The target is a bacteriocin immunity protein from Streptococcus.

Target sequence: MNKECHSLYRQIQLSYGNAGIRENEELSQMLLTASNQLIRSENVSLVAARLNRQLDLYLASHALKLPQAMLVLKQKLQVEAQNYRVAKVPSVMLTLFGFGKK

Starting nanobody, numbered like the target sequentially along the chain: QVQLVESGGGSVQAGGSLRLSCAASGSFSSVYAMGWFRQAPGKEREGVAALIKVTGSTYYANSVKGRFTVSLDNAKNTVYLQMNSLKPEDTALYYCAAHAFVDDSGGDVKIKKYWGQGTQVTVSA

In silico complex, binder last:
């Protein structure tokens, strides 16, 4: 893996090291899937964009709550995802903020 | 916990400019988004501009694109709205808002939205 992939991979591992995350089937499965995608593709911005969207949807479906151990990863995903060329997709977080017609 | 204080509102003639400021205090490190909303008399509150703190990405309502600019000074914990080429239709009470992750319970955080008290902008023909 290149250095950017190692950096994201390490942050995913740090979050997964939290017992509360490992016991959360939904979050732990997201992290495992993202780790495998990093190893196979080395496409940091795509994997970050996908995982970031999954966490946004998790927030939307869980009363806007997230385990604290995921917070640093969430912030890193936002930075890494901004380089994803195809992803000018409106953020779920902007919709939750109140920026979205519908 | 975040407190927001707006300033910089006032009266200006059409074509003029104003700069709004929103000073944030409290747990600013937990803020992930800030922005500006406005409400004209008899209308619903609408989003004007937003900024994602970590990336600096900005978003604008179509009605203000090219005329308004949102920016952040992290050193001062202050978000700005530069409003140029103002129109009478921009007359409204302008609110600063923030989304932040706050402690909830038992190792969780939750998203909470904070509002300022608002600052009036009046644009005369």
């Amino acid at each position: 893996m290149n250095k950017e992939c190692h950096s994201l991979y390490r942050q995913i591992q740090l979050s997964y090291g939290n017992a509360g995350i490992r016991e959360n089937e939904e979050l732990s499965q997201m992290l495992l899937t993202a780790s495998n995608q990093l190893i196979r593709s080395e496409n940091v911005s795509l994997v970050a964009a996908r995982l970031n969207r999954q966490l946004d949807l998790y927030l939307a479906s869980h009363a806007l709550k997230l385990p604290q151990a995921m917070l640093v990863l969430k912030q890193k995903l936002q930075v890494e995802a901004q380089n994803y060329r195809v992803a000018k997709v409106p953020s779920v977080m902007l919709t939750l903020f109140g920026f979205g017609k519908k | 916990q975040v407190q927001l204080v707006e300033s910089g509102g006032g009266s200006v003639q059409a074509g003029g400019s104003l700069r709004l400021s929103c000073a944030a205090s409290g747990s600013f490190s937990s803020v992930y988004a800030m922005g500006w909303f406005r409400q004209a008399p008899g209308k619903e509150r609408e989003g004007v501009a937003a900024l994602i703190k970590v990336t600096g990405s900005t978003y604008y309502a179509n009605s203000v694109k090219g005329r308004f600019t949102v920016s952040l000074d992290n050193a001062k914990n202050t978000v700005y709205l530069q409003m140029n080429s103002l129109k009478p239709e921009d007359t409204a009470l302008y609110y600063c808002a923030a989304h932040a992750f706050v402690d909830d319970s038992g190792g969780d955080v939750k998203i909470k939205k904070y509002w300022g008290q608002g600052t009036q902008v009046t644009v005369s023909a």

No binding measurement stands behind what follows: the structures and the affinity outcomes alike are computed predictions.

## Round 1: phenylalanine in place of Val54, tyrosine in place of Phe101

This round makes two edits, phenylalanine in place of Val54 in CDR2 and tyrosine in place of Phe101 in CDR3. Together they are predicted to be deleterious, and the starting design remains the best design so far. In that design, binder Val54 rests against target Val79, while binder Phe101 sits between target Leu59 and Leu71. The model does not place the variant reliably, so its new contacts cannot be read. One plausible cost is the hydroxyl that tyrosine brings to a greasy spot between two leucines, but the larger side chain at 54 may matter as much.

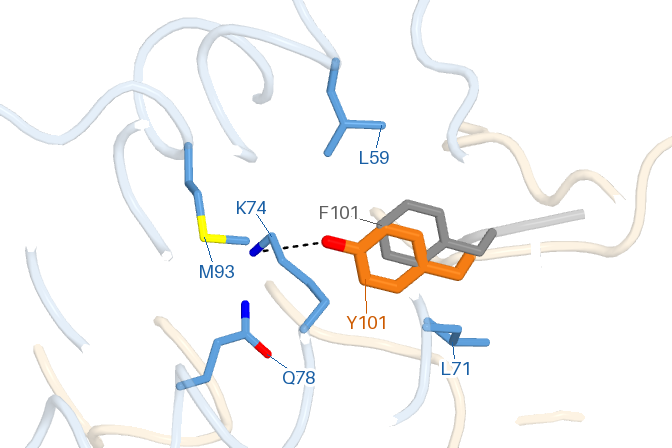
Tyrosine in place of Phe101 near target Leu59 and Leu71, with the old side chain in gray, the new one in orange and the target's residues in blue. In every panel, a dashed line is a polar contact in that particular model; the description keeps to bonds found in a majority of the models.

## Round 2: threonine in place of Ser29, serine in place of Asp103

The edits here are threonine in place of Ser29 in CDR1 and serine in place of Asp103 in CDR3. The pair ranks higher than the starting design, and both edits are carried forward. Ser29 had no lasting contact with the target, whereas Thr29 lies against target Leu71, where its extra methyl group probably helps. Asp103 had only a marginal contact with target Gln68, and Ser103 has none. Other parts of the interface shift too: binder Ser30 now hydrogen-bonds to target Gln75, Tyr32 reaches Phe97 and Ile52 reaches Val89, while binder Phe37, Ala50 and Ala97 lose Phe97. The round cannot say which edit deserves the credit.

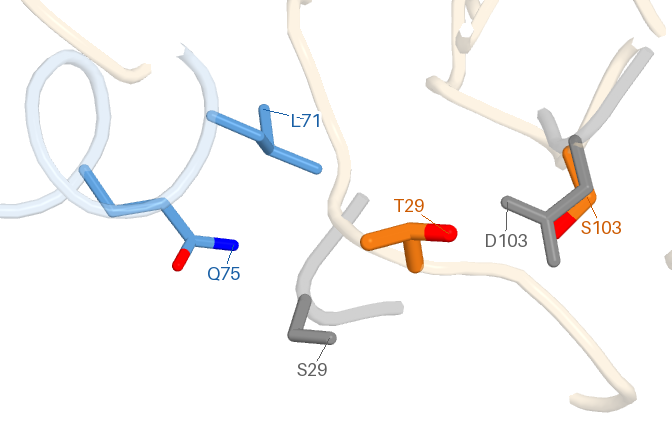
Threonine in place of Ser29 and serine in place of Asp103, with target Leu71 and Gln75 shown and the old binder laid onto the new pose.

## Round 3: threonine in place of Ser30

Threonine in place of Ser30, also in CDR1, is predicted to be neutral, so Ser30 stays. Serine hydrogen-bonds to target Gln75. Threonine keeps that bond and adds contact with the same glutamine, and binder Ile111 gains a contact with target Phe97. Threonine retains serine's hydroxyl, which probably explains why so little changes. The added contacts bring no predicted gain.

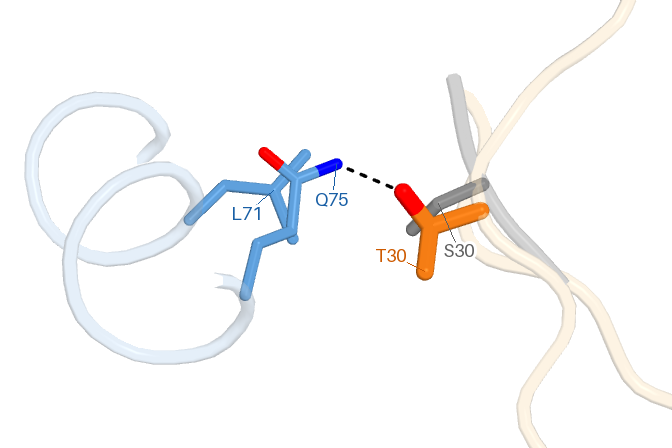
Threonine in place of Ser30, beside target Gln75 and Leu71.

## Round 4: arginine in place of Tyr32

The edit is arginine in place of Tyr32, near the end of CDR1. Predicted affinity falls sharply, and the tyrosine is kept. In the best design so far, binder Tyr32 hydrogen-bonds to target Asp56 and lies against Lys74, Met93 and Phe97. No dependable position emerges for the arginine. It might have paired with Asp56, but it also brings a positive charge close to Lys74 and gives up the aromatic ring, a likely poor exchange.

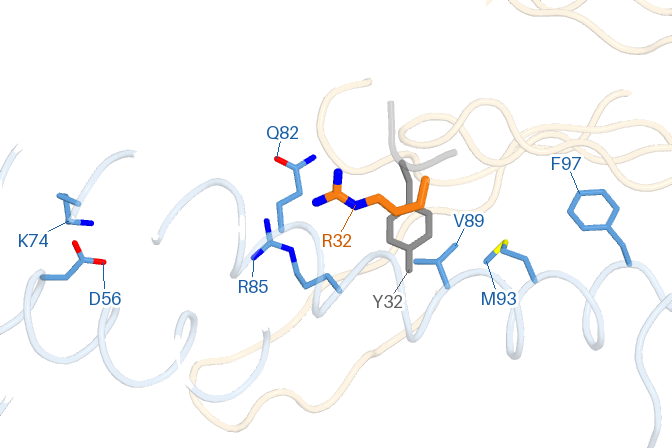
Arginine in place of Tyr32, among target Asp56, Lys74, Met93 and Phe97.

## Round 5: serine in place of Val54, glutamate in place of His99

Serine replaces Val54 in CDR2, and glutamate replaces His99 in CDR3. The combination ranks far lower, and neither edit is kept. Before the change, binder Val54 touches target Gln78 and binder His99 lies against target Phe97. The variant's pose is too uncertain to show what replaces these contacts. A negative charge facing the ring of Phe97 is a reasonable suspect, though the loss of valine's hydrophobic surface could contribute, and the round does not separate them.

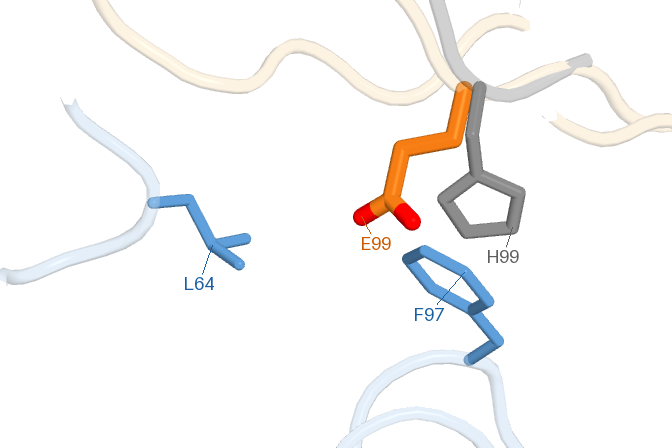
Glutamate in place of His99 near target Phe97 and Leu64, with the variant laid onto the earlier design's pose.

## Round 6: methionine in place of Ile52, proline in place of Ile111

Methionine takes the place of Ile52 in CDR2, and proline that of Ile111 in CDR3. This double change is predicted to be strongly damaging, and both isoleucines remain. Binder Ile52 contacts target Val89 and Phe97. Binder Ile111 lies against target Leu59 and Leu64, and its backbone hydrogen-bonds to the backbone of Leu64. The model offers no trustworthy pose for the variant. Proline restricts the backbone and lacks its usual N–H, so it may disturb that pairing, but the share owed to methionine is unknown.

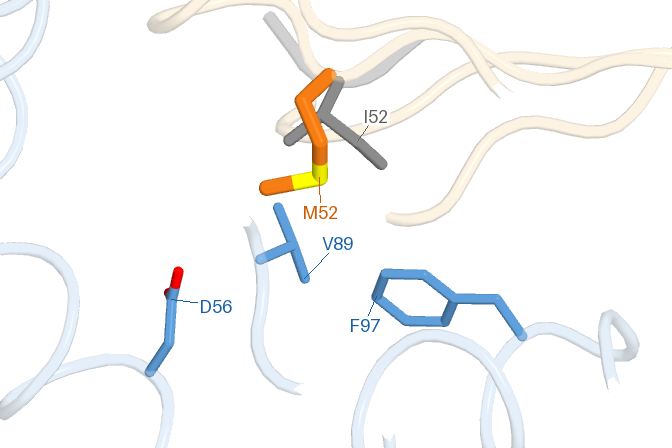
Methionine in place of Ile52, near target Val89 and Phe97, with the variant laid onto the earlier design's pose.

## Round 7: proline in place of Tyr32, threonine in place of Tyr59

Here proline stands in place of Tyr32 in CDR1 and threonine in place of Tyr59 at the end of CDR2. Predicted affinity falls, and both tyrosines are retained. Pro32 keeps target Met93 but loses the hydrogen bond to Asp56 and the contacts with Lys74 and Phe97. Tyr59 had hydrogen-bonded to the backbone of target Val89 and touched Leu94; Thr59 keeps Leu94 and gains Phe99, without the bond. Binder Ser30 also loses its bond to Gln75. Binder Phe37 and Ala50 pick up Phe97, apparently too little to make up for two missing aromatic side chains.

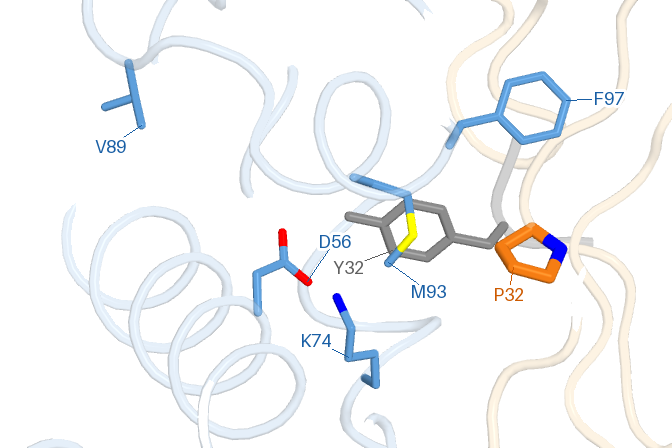
Proline in place of Tyr32, with target Asp56, Lys74, Met93 and Phe97.

## Round 8: arginine in place of Lys113

Arginine in place of Lys113, at the far end of CDR3, ranks lower than the best design so far, and the lysine stays. Both side chains are positively charged, and both hydrogen-bond to the backbone of target Phe97. The one recorded loss is elsewhere, where binder Tyr59 gives up its hydrogen bond to the backbone of target Val89. That may contribute, but the contacts do not fully explain the drop.

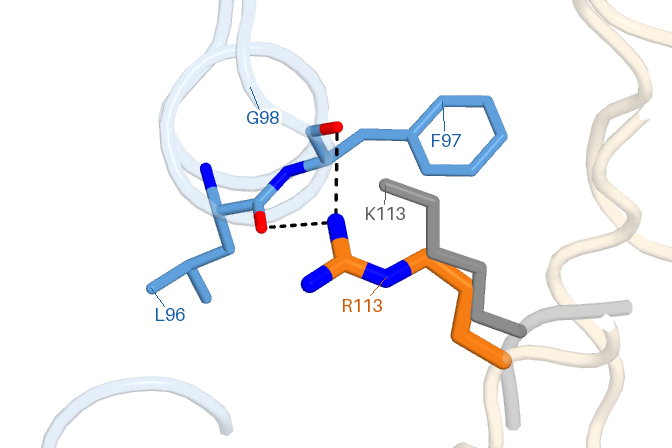
Arginine in place of Lys113, at target Phe97 and its neighbors Leu96 and Gly98.

## Round 9: proline in place of Val109

Proline in place of Val109, in the middle of CDR3, is predicted to be highly deleterious, and it is not kept. Binder Val109 does two jobs: its backbone hydrogen-bonds to the backbone of target Leu66, and its side chain lies against Leu66, Gln68 and Leu71. The variant has no reliable pose to compare. As at position 111, proline is a doubtful fit where the backbone itself makes a bond.

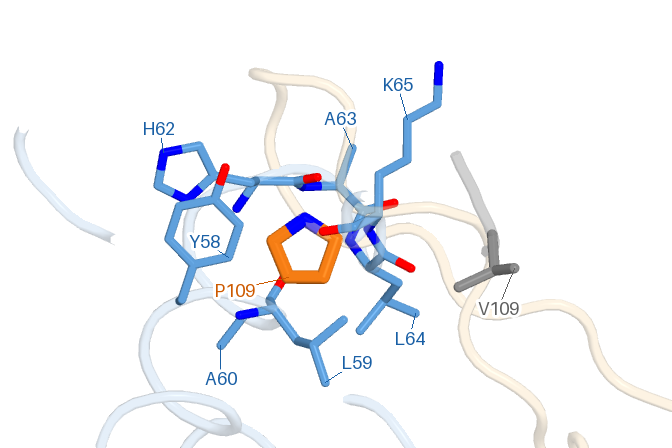
Proline in place of Val109, near target Leu64 and Lys65, with the variant laid onto the earlier design's pose.

## Round 10: glutamate in place of Val109

The same position now receives glutamate in place of Val109. Predicted affinity again drops steeply, and valine remains. The contacts at stake are those with target Leu66, Gln68 and Leu71, and the model cannot settle the variant into a credible arrangement. Glutamate does not carry proline's backbone restriction, so the likelier problem is a negative charge set against two leucines.

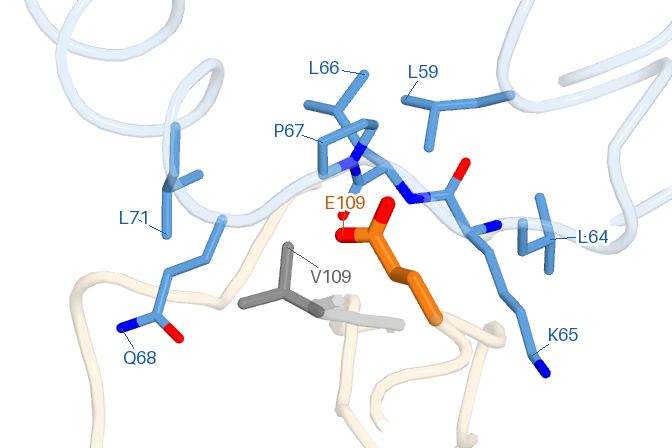
Glutamate in place of Val109, with target Leu66, Gln68 and Leu71, the variant laid onto the earlier design's pose.

## Round 11: aspartate in place of Thr29, phenylalanine in place of Val109

Aspartate replaces Thr29 in CDR1 while phenylalanine replaces Val109 in CDR3. The pair ranks far lower, so threonine and valine both stay. Binder Thr29 had touched target Leu71, which Val109 also contacts from the other loop. The variant's pose is again unreliable. Phenylalanine is hydrophobic like valine but much bulkier, so crowding is possible; aspartate's charge near Leu71 could also hurt, and the two effects cannot be told apart.

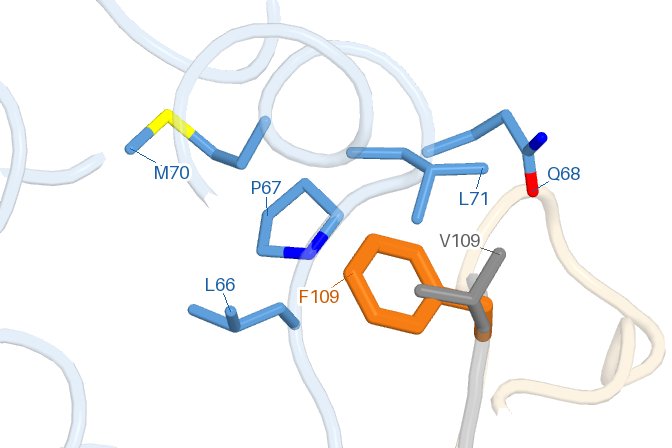
Phenylalanine in place of Val109, beside target Leu66, Gln68 and Leu71.

## Round 12: valine in place of Ile52, asparagine in place of Tyr59

Both edits fall in the CDR2 region: valine in place of Ile52 and asparagine in place of Tyr59. Together they are predicted to be disadvantageous, and the best design so far is unchanged. Ile52 had contacted target Val89 and Phe97; Val52 touches Leu94 instead. Tyr59 loses its bond to the backbone of Val89 and its contact with Leu94, and Asn59 meets only Phe99. Binder Phe37 and Ala50 gain Phe97 and Val54 gains Val79, while Tyr32 loses Phe97. The smaller, polar asparagine probably covers this hydrophobic patch less well, though valine may share the blame.

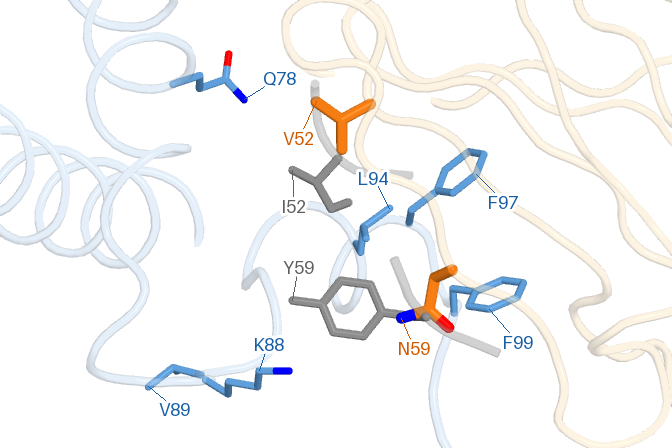
Valine in place of Ile52 and asparagine in place of Tyr59, around target Val89, Leu94, Phe97 and Phe99.

## Round 13: tyrosine in place of Ile111

Tyrosine in place of Ile111, late in CDR3, lowers the predicted affinity, and isoleucine is kept. The backbone bond to target Leu64 survives, as does side-chain contact with that residue, but Leu59 is exchanged for Met93. Elsewhere, binder Phe37, Ala50 and Ala97 gain Phe97, while Tyr32 loses Phe97, Ile52 loses Val89 and Tyr59 loses its bond to the backbone of Val89. Tyrosine's greater size may be what unsettles these neighbors.

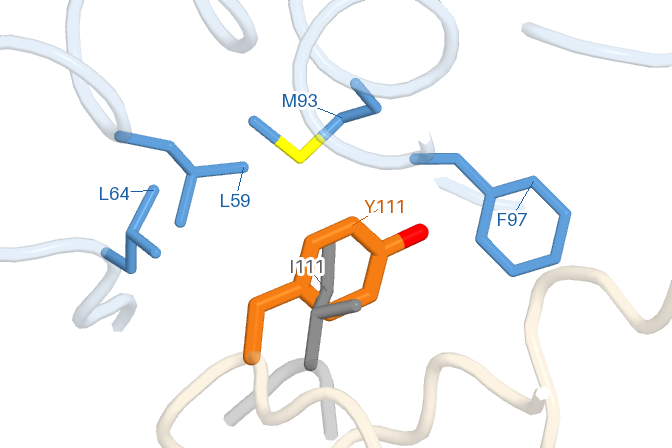
Tyrosine in place of Ile111, near target Leu59, Leu64 and Met93.

## Round 14: tyrosine in place of His99

Tyrosine in place of His99, in CDR3, is predicted to be beneficial and joins the best design so far. His99 lay against target Phe97. Tyr99 keeps that contact, adds Leu96 and hydrogen-bonds to the backbone of Leu96. Its larger aromatic ring and its hydroxyl plausibly suit this mixed site. Around it, binder Tyr32 moves from Met93 to Val92 and Leu96, and Ala33 gains Met93. Thr29 loses Leu71 and Ser30 loses its bond to Gln75, yet the net prediction is still a gain.

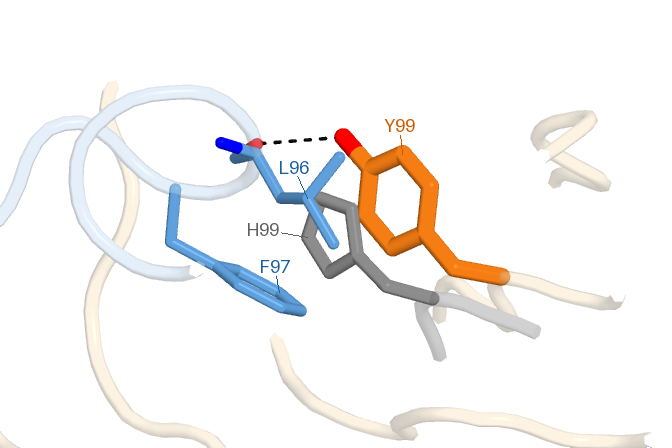
Tyrosine in place of His99, against target Leu96 and Phe97.

## Round 15: leucine in place of Val54

Leucine in place of Val54, in CDR2, raises the predicted affinity and is carried forward. Valine made only glancing contact with target Gln75, Gln78 and Val79. Leucine settles firmly against all three, probably because it is longer while remaining hydrophobic. No other contact change is recorded, so this is a comparatively clean comparison.

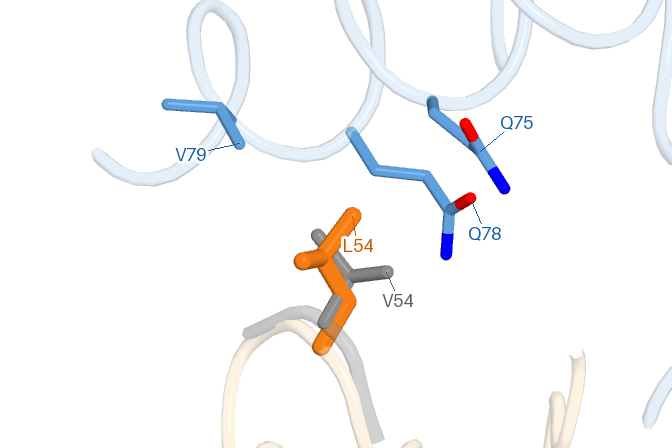
Leucine in place of Val54, with target Gln75, Gln78 and Val79.

## Round 16: phenylalanine in place of Tyr32

Phenylalanine in place of Tyr32 removes only a hydroxyl from this CDR1 side chain. The variant nevertheless ranks far lower, and tyrosine stays. Tyr32 lies against target Val92 and Leu96; Phe32 keeps only Leu96, and binder Leu54 loses Gln78. The missing hydroxyl may matter, but no hydrogen bond from Tyr32 is recorded just before this edit, and the lost contacts seem small for so large a predicted drop.

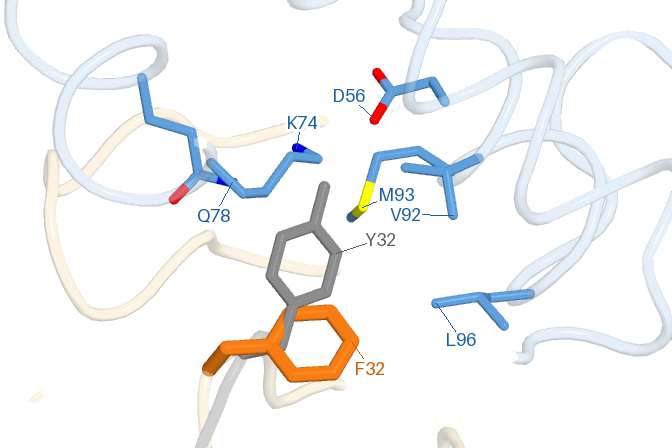
Phenylalanine in place of Tyr32, near target Val92, Met93 and Leu96.

## The best design overall

The best design overall comes from round 15. It carries Thr29, Leu54, Tyr99 and Ser103, and it is predicted to bind far more strongly than the starting design.

Final sequence: QVQLVESGGGSVQAGGSLRLSCAASGSFTSVYAMGWFRQAPGKEREGVAALIKLTGSTYYANSVKGRFTVSLDNAKNTVYLQMNSLKPEDTALYYCAAYAFVSDSGGDVKIKKYWGQGTQVTVSA

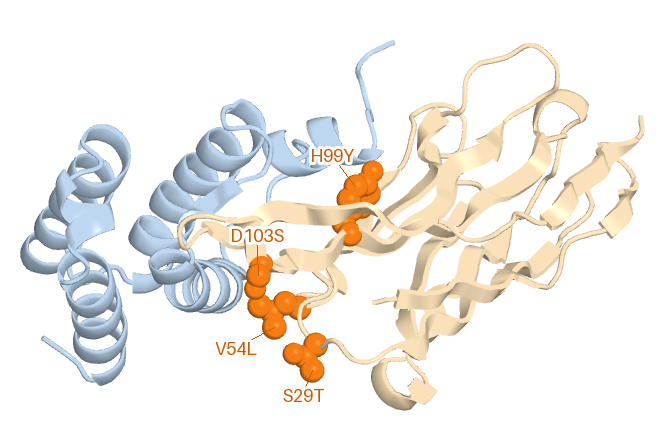
The whole final complex, with the target in pale blue, the binder in pale orange and the side chains that differ from the start as orange spheres.

## What this target favors in a binder

The predictions favor a largely hydrophobic surface with a few well-placed polar groups. In CDR3, Phe101, Val109 and Ile111 cover target Leu59, Leu64, Leu66 and Leu71. Position 109 favors valine: proline and glutamate each fare far worse alone, and phenylalanine does so alongside another edit. Position 111 favors isoleucine over tyrosine, and proline is suspect there. The backbone bonds of 109 and 111 to Leu66 and Leu64 are best left undisturbed.

Around target Val92, Met93, Leu96 and Phe97, aromatic side chains do well. Tyrosine is favored at 99 over histidine, and at 32 over both arginine and phenylalanine, so a ring alone is not enough there. Tyr59 also looks valuable, although its replacements were tried only in pairs. At 54, leucine improves on valine; phenylalanine and serine fare worse only in company, so their own effects are open. Lysine is preferred to arginine at 113, for reasons the contacts leave unclear, and position 30 accepts serine or threonine equally.

Asp104 forms a salt bridge with target Lys65, and the backbone of Gly107 bonds to that of Gln68; neither was tested, but both seem worth preserving. The benefit of Thr29 and Ser103 is known only for the pair. Above all, the predictions advise against placing charge on the hydrophobic patches, or proline where the binder's backbone bonds to the target.